A glutamate sat on a helix of the target, ribonuclease VapC from Chloroflexota, one turn beyond a pair of arginines and beside a stretch of nonpolar surface. The starting binder, an antibody Fv, lay across this site.

Target sequence: MTTYMVDTHSLLWAFHKPGKLGKEARRAFEEAANGESRLLIPVMVLAELIFTIENKPVQADLEKILFAIQNSPNIDFVDFDYETALQLRNLTAIPEMHDRIIVAAAIEHEATLITFDKTIRESGLVDVVW

Starting Fv: VH: QVQLQESGPGLVKPSQTLSLTCTVSAYSGFPVLLYNWIRQHPGKGLEWIGYIDYDGDTNYNPSLKSRVTISRDTSKNQFSLKLSSVTAADTAVYYCARRLVDEYFRSWGQGTTLTVSS VL: DIQMTQSPSSLSASVGDRVTITCRASQNINNKLAWYQQKPGKVPKPLIYSASSLESGVPSRFSGSGSGTDFTLTISSLQPEDVATYFCHQYYSLPFTFGAGTKLELK

Structure prediction before any mutation:
Amino acid sequence: MTTYMVDTHSLLWAFHKPGKLGKEARRAFEEAANGESRLLIPVMVLAELIFTIENKPVQADLEKILFAIQNSPNIDFVDFDYETALQLRNLTAIPEMHDRIIVAAAIEHEATLITFDKTIRESGLVDVVW
Amino acid sequence: QVQLQESGPGLVKPSQTLSLTCTVSAYSGFPVLLYNWIRQHPGKGLEWIGYIDYDGDTNYNPSLKSRVTISRDTSKNQFSLKLSSVTAADTAVYYCARRLVDEYFRSWGQGTTLTVSS
Amino acid sequence: DIQMTQSPSSLSASVGDRVTITCRASQNINNKLAWYQQKPGKVPKPLIYSASSLESGVPSRFSGSGSGTDFTLTISSLQPEDVATYFCHQYYSLPFTFGAGTKLELK
């Protein structure tokens, strides 16, 4: 059973602009919707999503997104804890802090990251799909 | 795999409204998934009727748009088709189907036959 | 609306034969073409997507080719279980449209 993890843009686009997702990203969300894979959401991604919806003129409904996530038993939030923070020291190939936190979480959970980010993909640190 | 199952009356009189319901094993909140109705006329090809997404946004085949309503009940994992003013030309096997946005139909229900007969 | 013209409408072939079915779109649909198999009394089953990509679990004797307006489904060596009706389907633009089908029978 595959474990996927999302970054902030992939989660936002899954609900707001699903046509912007790459083909493999859409297939990953389909697998999760079927209960055939696990989907992990870093809590920092939830925080970024909230900020993004508050500060951008996007047609997104946070309550709908949370409801859909909470009603999906194979979708879980994962914490950013002390152990994950210590892992950031080992991931200098990813210079942006938020991306590094997401990559660290993906490594810890052996997850395939749903992302279009070129720096993450080119790092080779985690498997990615788009 | 997602499972889809159509249900409905089987027989409808001309001028009436047909009403079909599709029950989905897991009705996803992801708008990347589109829930569709497709029909297959006797001895002929398939015709796409329309879709609804989780947000309730719909899109209908222009040939049927004036007579079609697709709706959903997310609490029951269901979406429904209403086709008004039916004629013999509406006799077909009706399928519900799910697809990803920008993709083909990967999941189909078993189909239910609807006959319009006076 | 994009019309999908499929030929032949029916065909008979023997086990082991190479079978070719064609589909023509009335305008350019790039590679947004799928092929479905429908056995009697059953639902359509996807075989090929993006004109040439094989769906998971579909035998390698099935293949698809083409882009733009002209598309082909090939069965390299017909098996008895391949008796079915085959449909092409464009998913380039709404309304999505289908070919009329090719009924494949065993001699």
């Amino acid at each position: 059973m595959t474990t996927y993890m999302v970054d902030t843009h992939s989660l936002l686009w899954a609900f707001h602009k699903p046509g912007k997702l790459g083909k493999e990203a859409r297939r990953a969300f389909e697998e999760a919707a079927n209960g055939e894979s696990r989907l992990l959401i870093p809590v920092m991604v939830l925080a970024e999503l909230i900020f993004t919806i508050e500060n951008k003129p996007v047609q997104a409904d946070l309550e709908k997104i949370l409801f859909a996530i909470q009603n999906s038993p194979n979708i879980d939030f994962v914490d950013f804890d002390y152990e994950t923070a210590l892992q950031l020291r080992n991931l200098t190939a990813i210079p942006e802090m938020h991306d590094r936190i997401i990559v660290a979480a993906a490594i810890e959970h052996e997850a395939t990251l749903i992302t279009f980010d070129k720096t993450i993909r080119e790092s080779g640190l985690v498997d990615v799909v788009w | 795999q997602v499972q889809l199952q159509e249900s409905g009356p089987g027989l409808v009189k001309p001028s009436q409204t047909l009403s079909l319901t599709c029950t989905v094993s897991a009705y996803s909140g992801f708008p990347v998934l589109l829930y569709n109705w497709i029909r297959q006329h006797p001895g002929k090809g398939l015709e796409w009727i329309g879709y609804i997404d989780y947000d309730g946004d719909t899109n209908y085949n222009p040939s049927l748009k004036s007579r079609v309503t697709i709706s959903r009940d997310t609490s029951k994992n269901q979406f429904s088709l209403k086709l008004s003013s039916v004629t013999a030309a509406d006799t077909a096997v009706y399928y519900c189907a799910r697809r990803l946005v920008d993709e083909y139909f990967r999941s189909w229900g078993q189909g239910t036959t609807l006959t319009v007969s006076s | 609306d994009i019309q999908m013209t499929q030929s032949p409408s029916s065909l008979s072939a023997s086990v082991g034969d190479r079978v070719t079915i064609t589909c023509r779109a009335s305008q350019n649909i790039n590679n947004k073409l799928a092929w479905y198999q429908q056995k009697p009394g059953k639902v359509p089953k996807p075989l090929i997507y993006s004109a040439s990509s094989l769906e998971s679990g579909v035998p390698s004797r099935f293949s698809g080719s083409g882009s733009g307006t002209d598309f082909t489904l090939t069965i390299s060596s017909l098996q008895p279980e391949d008796v079915a009706t085959y449909f092409c389907h464009q998913y380039y633009s709404l309304p999505f449209t289908f070919g009329a089908g090719t009924k494949l029978e065993l001699k």

All structures were modeled, and the effects on binding were estimated from them without experimental testing. Numbering ran sequentially along each chain rather than by an antibody scheme, with heavy and light marking the binder's residues.

At the start, heavy Arg98 and Arg106 in CDR-H3 formed salt bridges with that glutamate, target Glu30, while heavy Glu103 paired with target Arg26 and Arg27. Heavy Phe30 in CDR-H1 rested against target Phe15, Phe29 and Ile75. Each round edited the parent sequence, meaning the best design so far, and was compared with it.

Round 1, entry for heavy Tyr104Gly. Predicted outcome: a large gain of affinity. The CDR-H3 tyrosine had hydrogen-bonded to target Arg27, whereas glycine made no stable contact. New contacts appeared in CDR-H1, where heavy Ala26 met target Pro73, and both heavy Phe30 and the backbone of heavy Gly29 engaged target Ser72. Losing a hydrogen bond did not explain the gain, but removing the ring or loosening the backbone may have let the loops settle better. The edit was carried forward.

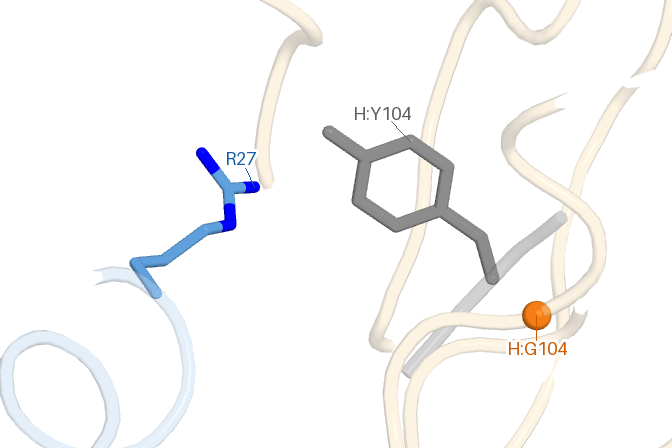
Heavy Tyr104Gly near target Arg27, with the old side chain in gray, the new residue in orange and the target in blue. Here and below, any dashes link polar atoms that lie close in one sampled model; the text counts only contacts that most of the models share.

In round 2, heavy Asp55Leu was predicted to make the Fv bind better. This CDR-H2 aspartate had formed a salt bridge with target Lys64 in the starting model, but in the parent sequence it only leaned against the lysine. Leucine kept that contact and added target Ile65. A nonpolar side chain probably suited the isoleucine and the lysine's hydrocarbon stem better than an unpaired charge did. CDR-H1 also shifted, with heavy Phe30 trading target Phe15 for Ala32 and Ala33. The leucine was kept.

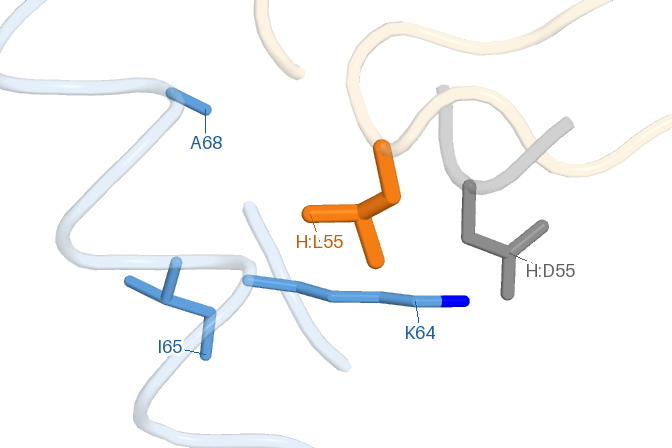
Heavy Asp55Leu beside target Lys64, Ile65 and Ala68.

The takeaway from round 3, heavy Tyr27Gln: predicted binding deteriorated. The CDR-H1 tyrosine had lain along target Asn71, Ser72 and Pro73, with hydrogen bonds to the backbones of target Ala33 and Asn71. Glutamine still reached Ser72 and Pro73 but made neither bond, suggesting that a flexible side chain held the loop less well than a flat ring. Light Tyr49 also lost its hydrogen bond to target Arg27. The parent sequence stood.

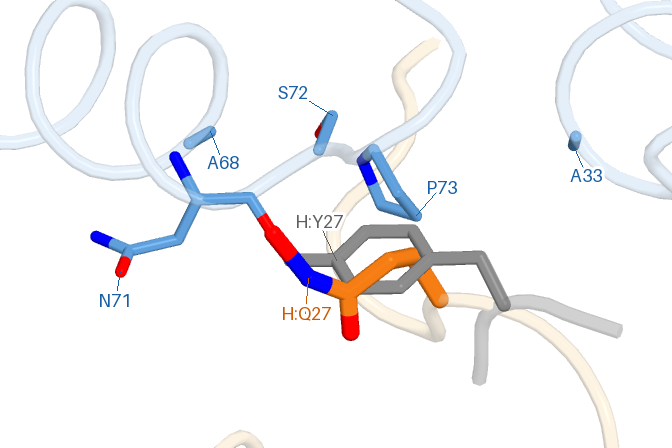
Heavy Tyr27Gln with target Ala33, Asn71, Ser72 and Pro73.

Round 4, entry for heavy Arg106Lys. Predicted outcome: loss of affinity. Arginine had pressed against target Arg27 and Glu30 and formed a salt bridge with the latter. Lysine retained only the unfavorable closeness to the positive Arg27, and the backbone of heavy Val101 lost its hydrogen bond to target Arg26. Charge alone seemed insufficient here, perhaps because arginine's longer reach and flat guanidinium group were needed to engage the glutamate. The edit was dropped.

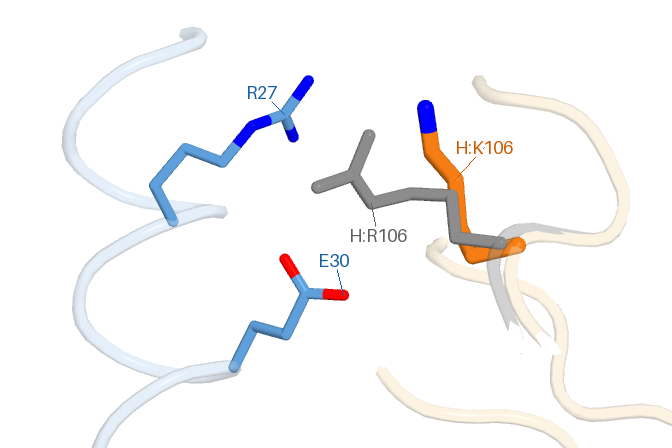
Heavy Arg106Lys near target Arg27 and Glu30.

In round 5, heavy Asp57Gln + Arg106Lys made the Fv bind far worse, by prediction. Lysine again failed to pair with target Glu30, and neutralizing heavy Asp57 in CDR-H2 removed a salt bridge to target Lys64. Heavy Phe30 moved from target Ala32 and Ala33 toward Leu11 and Phe15. Since the lysine alone had cost less in the same parent sequence, the glutamine probably added to the damage. Neither edit was retained.

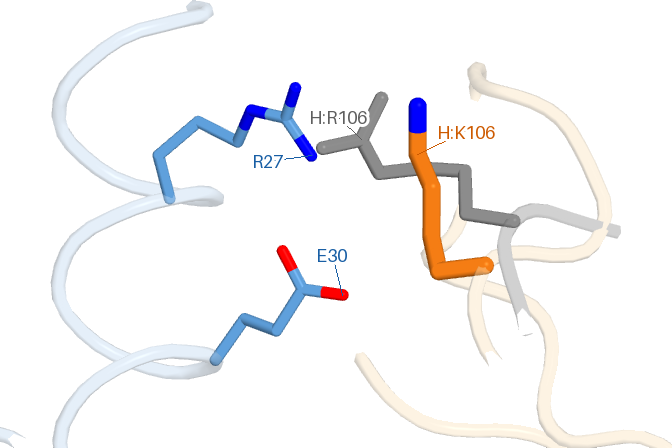
Heavy Arg106Lys, one edit of the pair, with target Arg27 and Glu30.

The takeaway from round 6, heavy Arg98Ile: modeled binding deteriorated sharply. From the base of CDR-H3, arginine had supplied a salt bridge to target Glu30 and a hydrogen bond to target Asn34. The short, nonpolar isoleucine could supply neither and held no lasting contact, and CDR-H1 rearranged as well. Heavy Arg106 apparently could not satisfy this polar patch by itself. Arginine stayed.

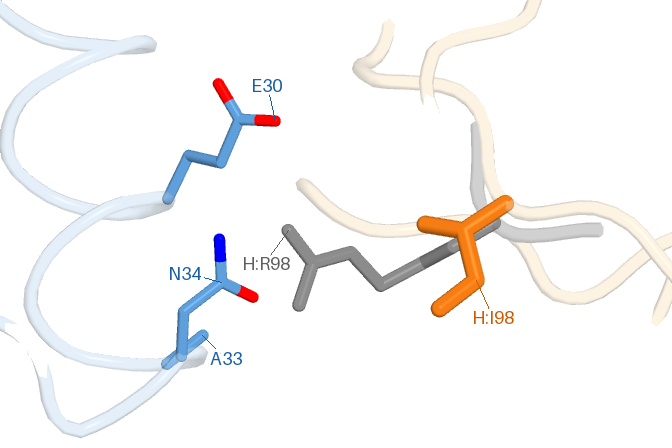
Heavy Arg98Ile beside target Glu30, Ala33 and Asn34.

Round 7, entry for heavy Tyr27His + Leu55Val. Predicted outcome: loss of affinity. Histidine reproduced the tyrosine's contacts, including the hydrogen bonds to target Ala33 and Asn71. The shorter valine stayed against target Lys64 but no longer reached Ile65. That lost contact offered a plausible cause, although neither edit was tried alone and the histidine could not be cleared. The pair was set aside.

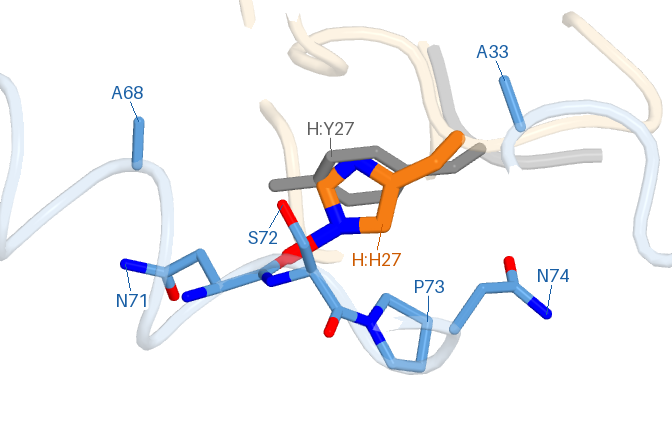
Heavy Tyr27His with target Ala33, Asn71, Ser72 and Pro73.

In round 8, heavy Arg98Phe + Leu100Asn was computed to make the Fv bind far worse. In the parent sequence, heavy Arg98 had bonded to target Glu30 and Asn34, while heavy Leu100 lay against target Arg26 and Glu30. The variant could not be placed reliably on the target, so its contacts were unknown. The loss was consistent with the removal of the same arginine in round 6, but the asparagine's share could not be separated. Both edits were discarded.

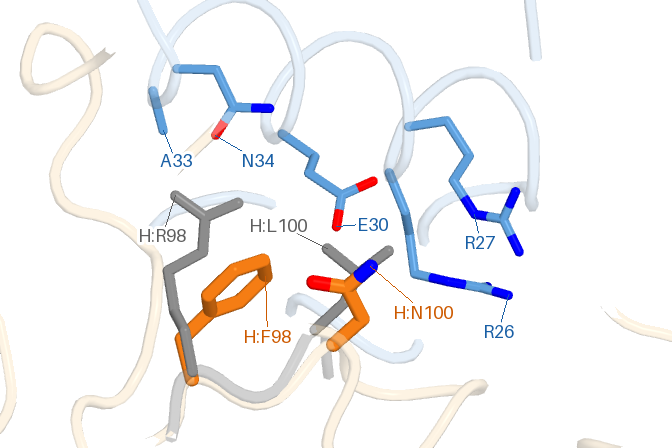
Heavy Arg98Phe + Leu100Asn, laid onto the pose of the parent sequence, near target Arg26, Arg27, Glu30 and Asn34.

The takeaway from round 9, heavy Ser28Gly + Gly29Ile: predicted binding improved. Neither CDR-H1 position had held a consistent contact in the parent sequence. The new glycine only grazed target Ala33, but the isoleucine settled among target Phe15, Ala68, Ile69, Ser72 and Ile75. Heavy Phe30 left target Ala32 and Ala33 for Leu11, Ala14 and Phe15, and heavy Tyr27 let go of target Pro73. Burial of nonpolar surface was the likely benefit, though the glycine may have permitted the necessary loop shape, so the credit belonged to the pair. Both entered the parent sequence.

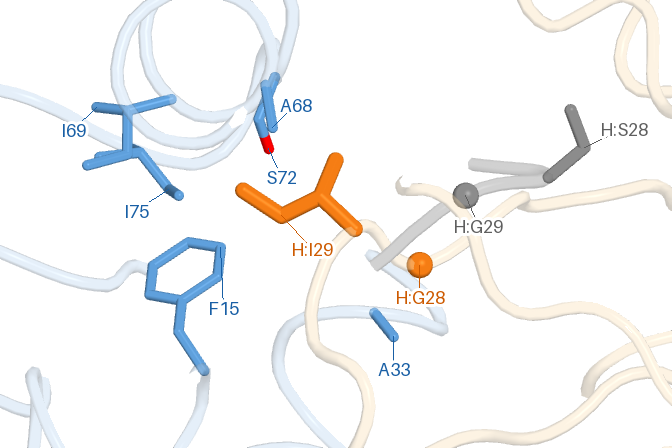
Heavy Ser28Gly + Gly29Ile with target Phe15, Ala33, Ala68, Ile69, Ser72 and Ile75.

Round 10, entry for heavy Ile29Trp. Predicted outcome: loss of affinity. Tryptophan touched target Ala68 and Asn71, giving up the isoleucine's contacts with Phe15, Ile69, Ser72 and Ile75. Heavy Phe30 also lost target Leu11 and Ala14, and fresh contacts from heavy Pro31 and Tyr54 evidently did not compensate. The rigid indole was probably too large for the hollow. Isoleucine remained.

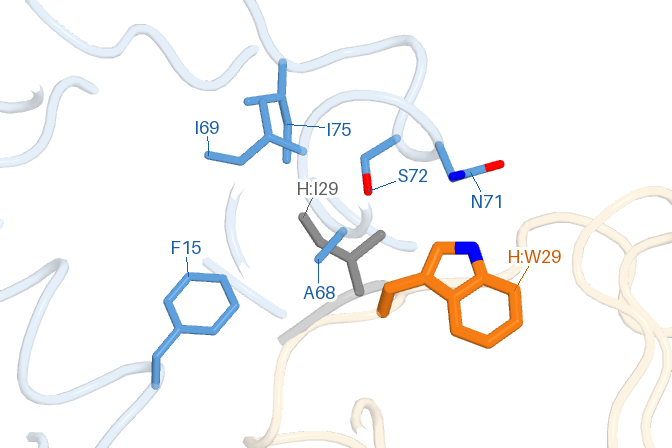
Heavy Ile29Trp among target Phe15, Ala68, Ile69, Asn71, Ser72 and Ile75.

In round 11, heavy Leu55Arg was expected to make the Fv bind worse. Leucine had rested on target Lys64 and hydrogen-bonded to it through the backbone. Arginine lost both interactions and merely brushed target Phe15, while heavy Ile29, Phe30 and Asp102 also shed contacts. Repulsion by the lysine may have turned the new side chain away. The edit was not kept.

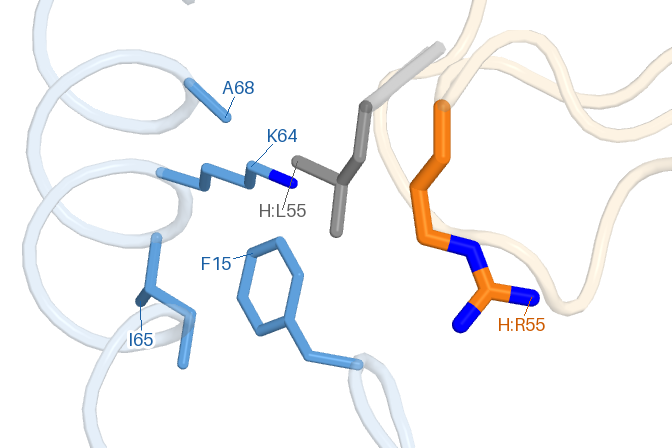
Heavy Leu55Arg near target Phe15, Lys64, Ile65 and Ala68.

The takeaway from round 12, heavy Leu55Phe: predicted binding held about steady. The ring spread over target Phe15, Lys64, Ile65 and Ala68, but the backbone hydrogen bond to Lys64 disappeared. Heavy Ile29 lost target Ser72, and heavy Phe30 lost target Leu11. The wider local packing and these losses may have canceled out. Leucine stayed in the parent sequence.

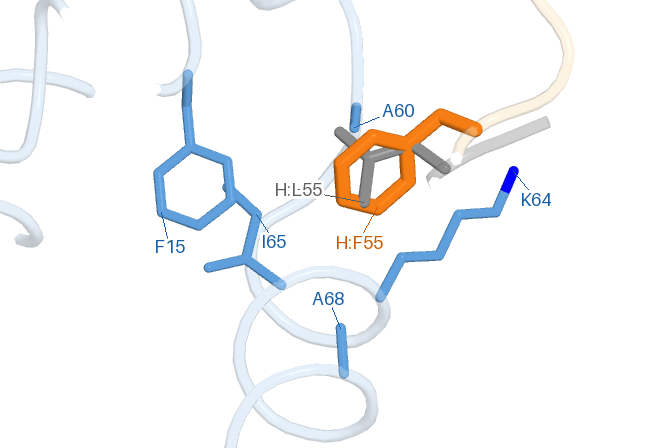
Heavy Leu55Phe with target Phe15, Lys64, Ile65 and Ala68.

Round 13, entry for heavy Val32Ile. Predicted outcome: essentially no change in affinity. The CDR-H1 valine had touched target Pro18, Leu21 and Arg26. Isoleucine kept Pro18 and Arg26, while neighboring heavy Leu33 slipped off target Glu30. The position seemed to tolerate either branched side chain without profiting from the extra carbon. Valine was retained.

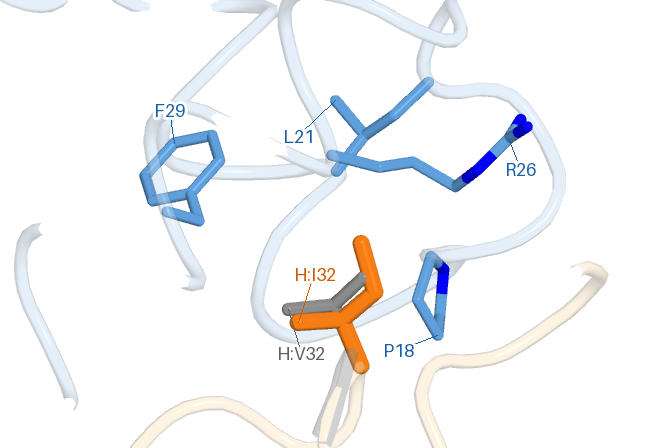
Heavy Val32Ile beside target Pro18, Leu21, Arg26 and Phe29.

In round 14, heavy Arg106Trp made the modeled Fv bind far worse. Tryptophan found no stable contact, so the salt bridge to target Glu30 and the packing against Arg27 vanished. Heavy Asp102 and Glu103 also stopped packing against target Arg26. Any relief from taking a positive charge away from target Arg27 appeared much smaller than the cost. The edit was rejected.

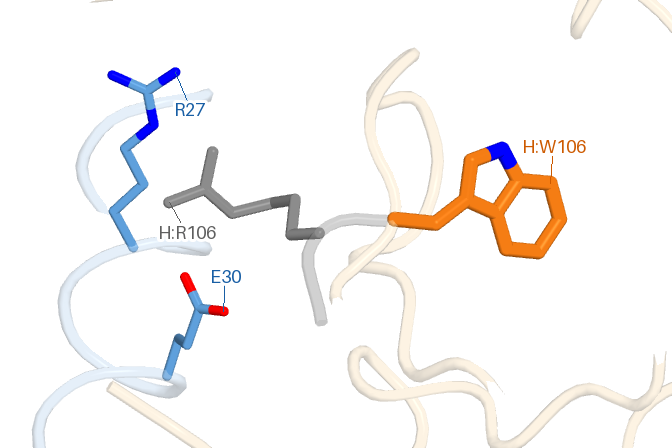
Heavy Arg106Trp near target Arg27 and Glu30.

The best design was the one reached in round 9, carrying heavy Ser28Gly + Gly29Ile + Asp55Leu + Tyr104Gly. It was predicted to bind far better than the start, and its interface was modeled with confidence.

Final Fv: VH: QVQLQESGPGLVKPSQTLSLTCTVSAYGIFPVLLYNWIRQHPGKGLEWIGYIDYLGDTNYNPSLKSRVTISRDTSKNQFSLKLSSVTAADTAVYYCARRLVDEGFRSWGQGTTLTVSS VL: DIQMTQSPSSLSASVGDRVTITCRASQNINNKLAWYQQKPGKVPKPLIYSASSLESGVPSRFSGSGSGTDFTLTISSLQPEDVATYFCHQYYSLPFTFGAGTKLELK

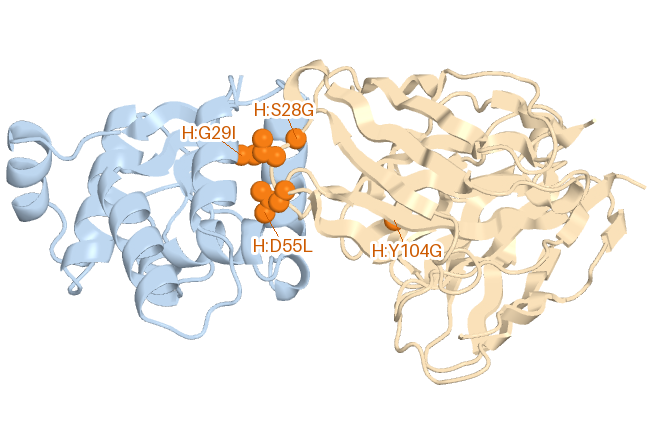
The whole final complex, with the target in pale blue, the binder in pale orange and side chains that differ from the start as orange spheres.

Overall, the predictions favored a binder that joined a charged CDR-H3 to a nonpolar CDR-H1. Arginines at heavy 98 and 106 held target Glu30, while heavy Asp102 and Glu103, never edited, met the target's Arg26 and Arg27 pair. Glycine was preferred to tyrosine at heavy 104. On the nonpolar side, isoleucine at heavy 29, introduced with glycine at heavy 28, joined heavy Phe30 in covering the surface around target Phe15 and Ile75. Tyrosine was preferred to glutamine at heavy 27, valine or isoleucine served at heavy 32, and leucine or phenylalanine served at heavy 55. The predictions argued against replacing either arginine (even with lysine at heavy 106), crowding heavy 29 with tryptophan, or putting a charged side chain at heavy 55 beside target Lys64.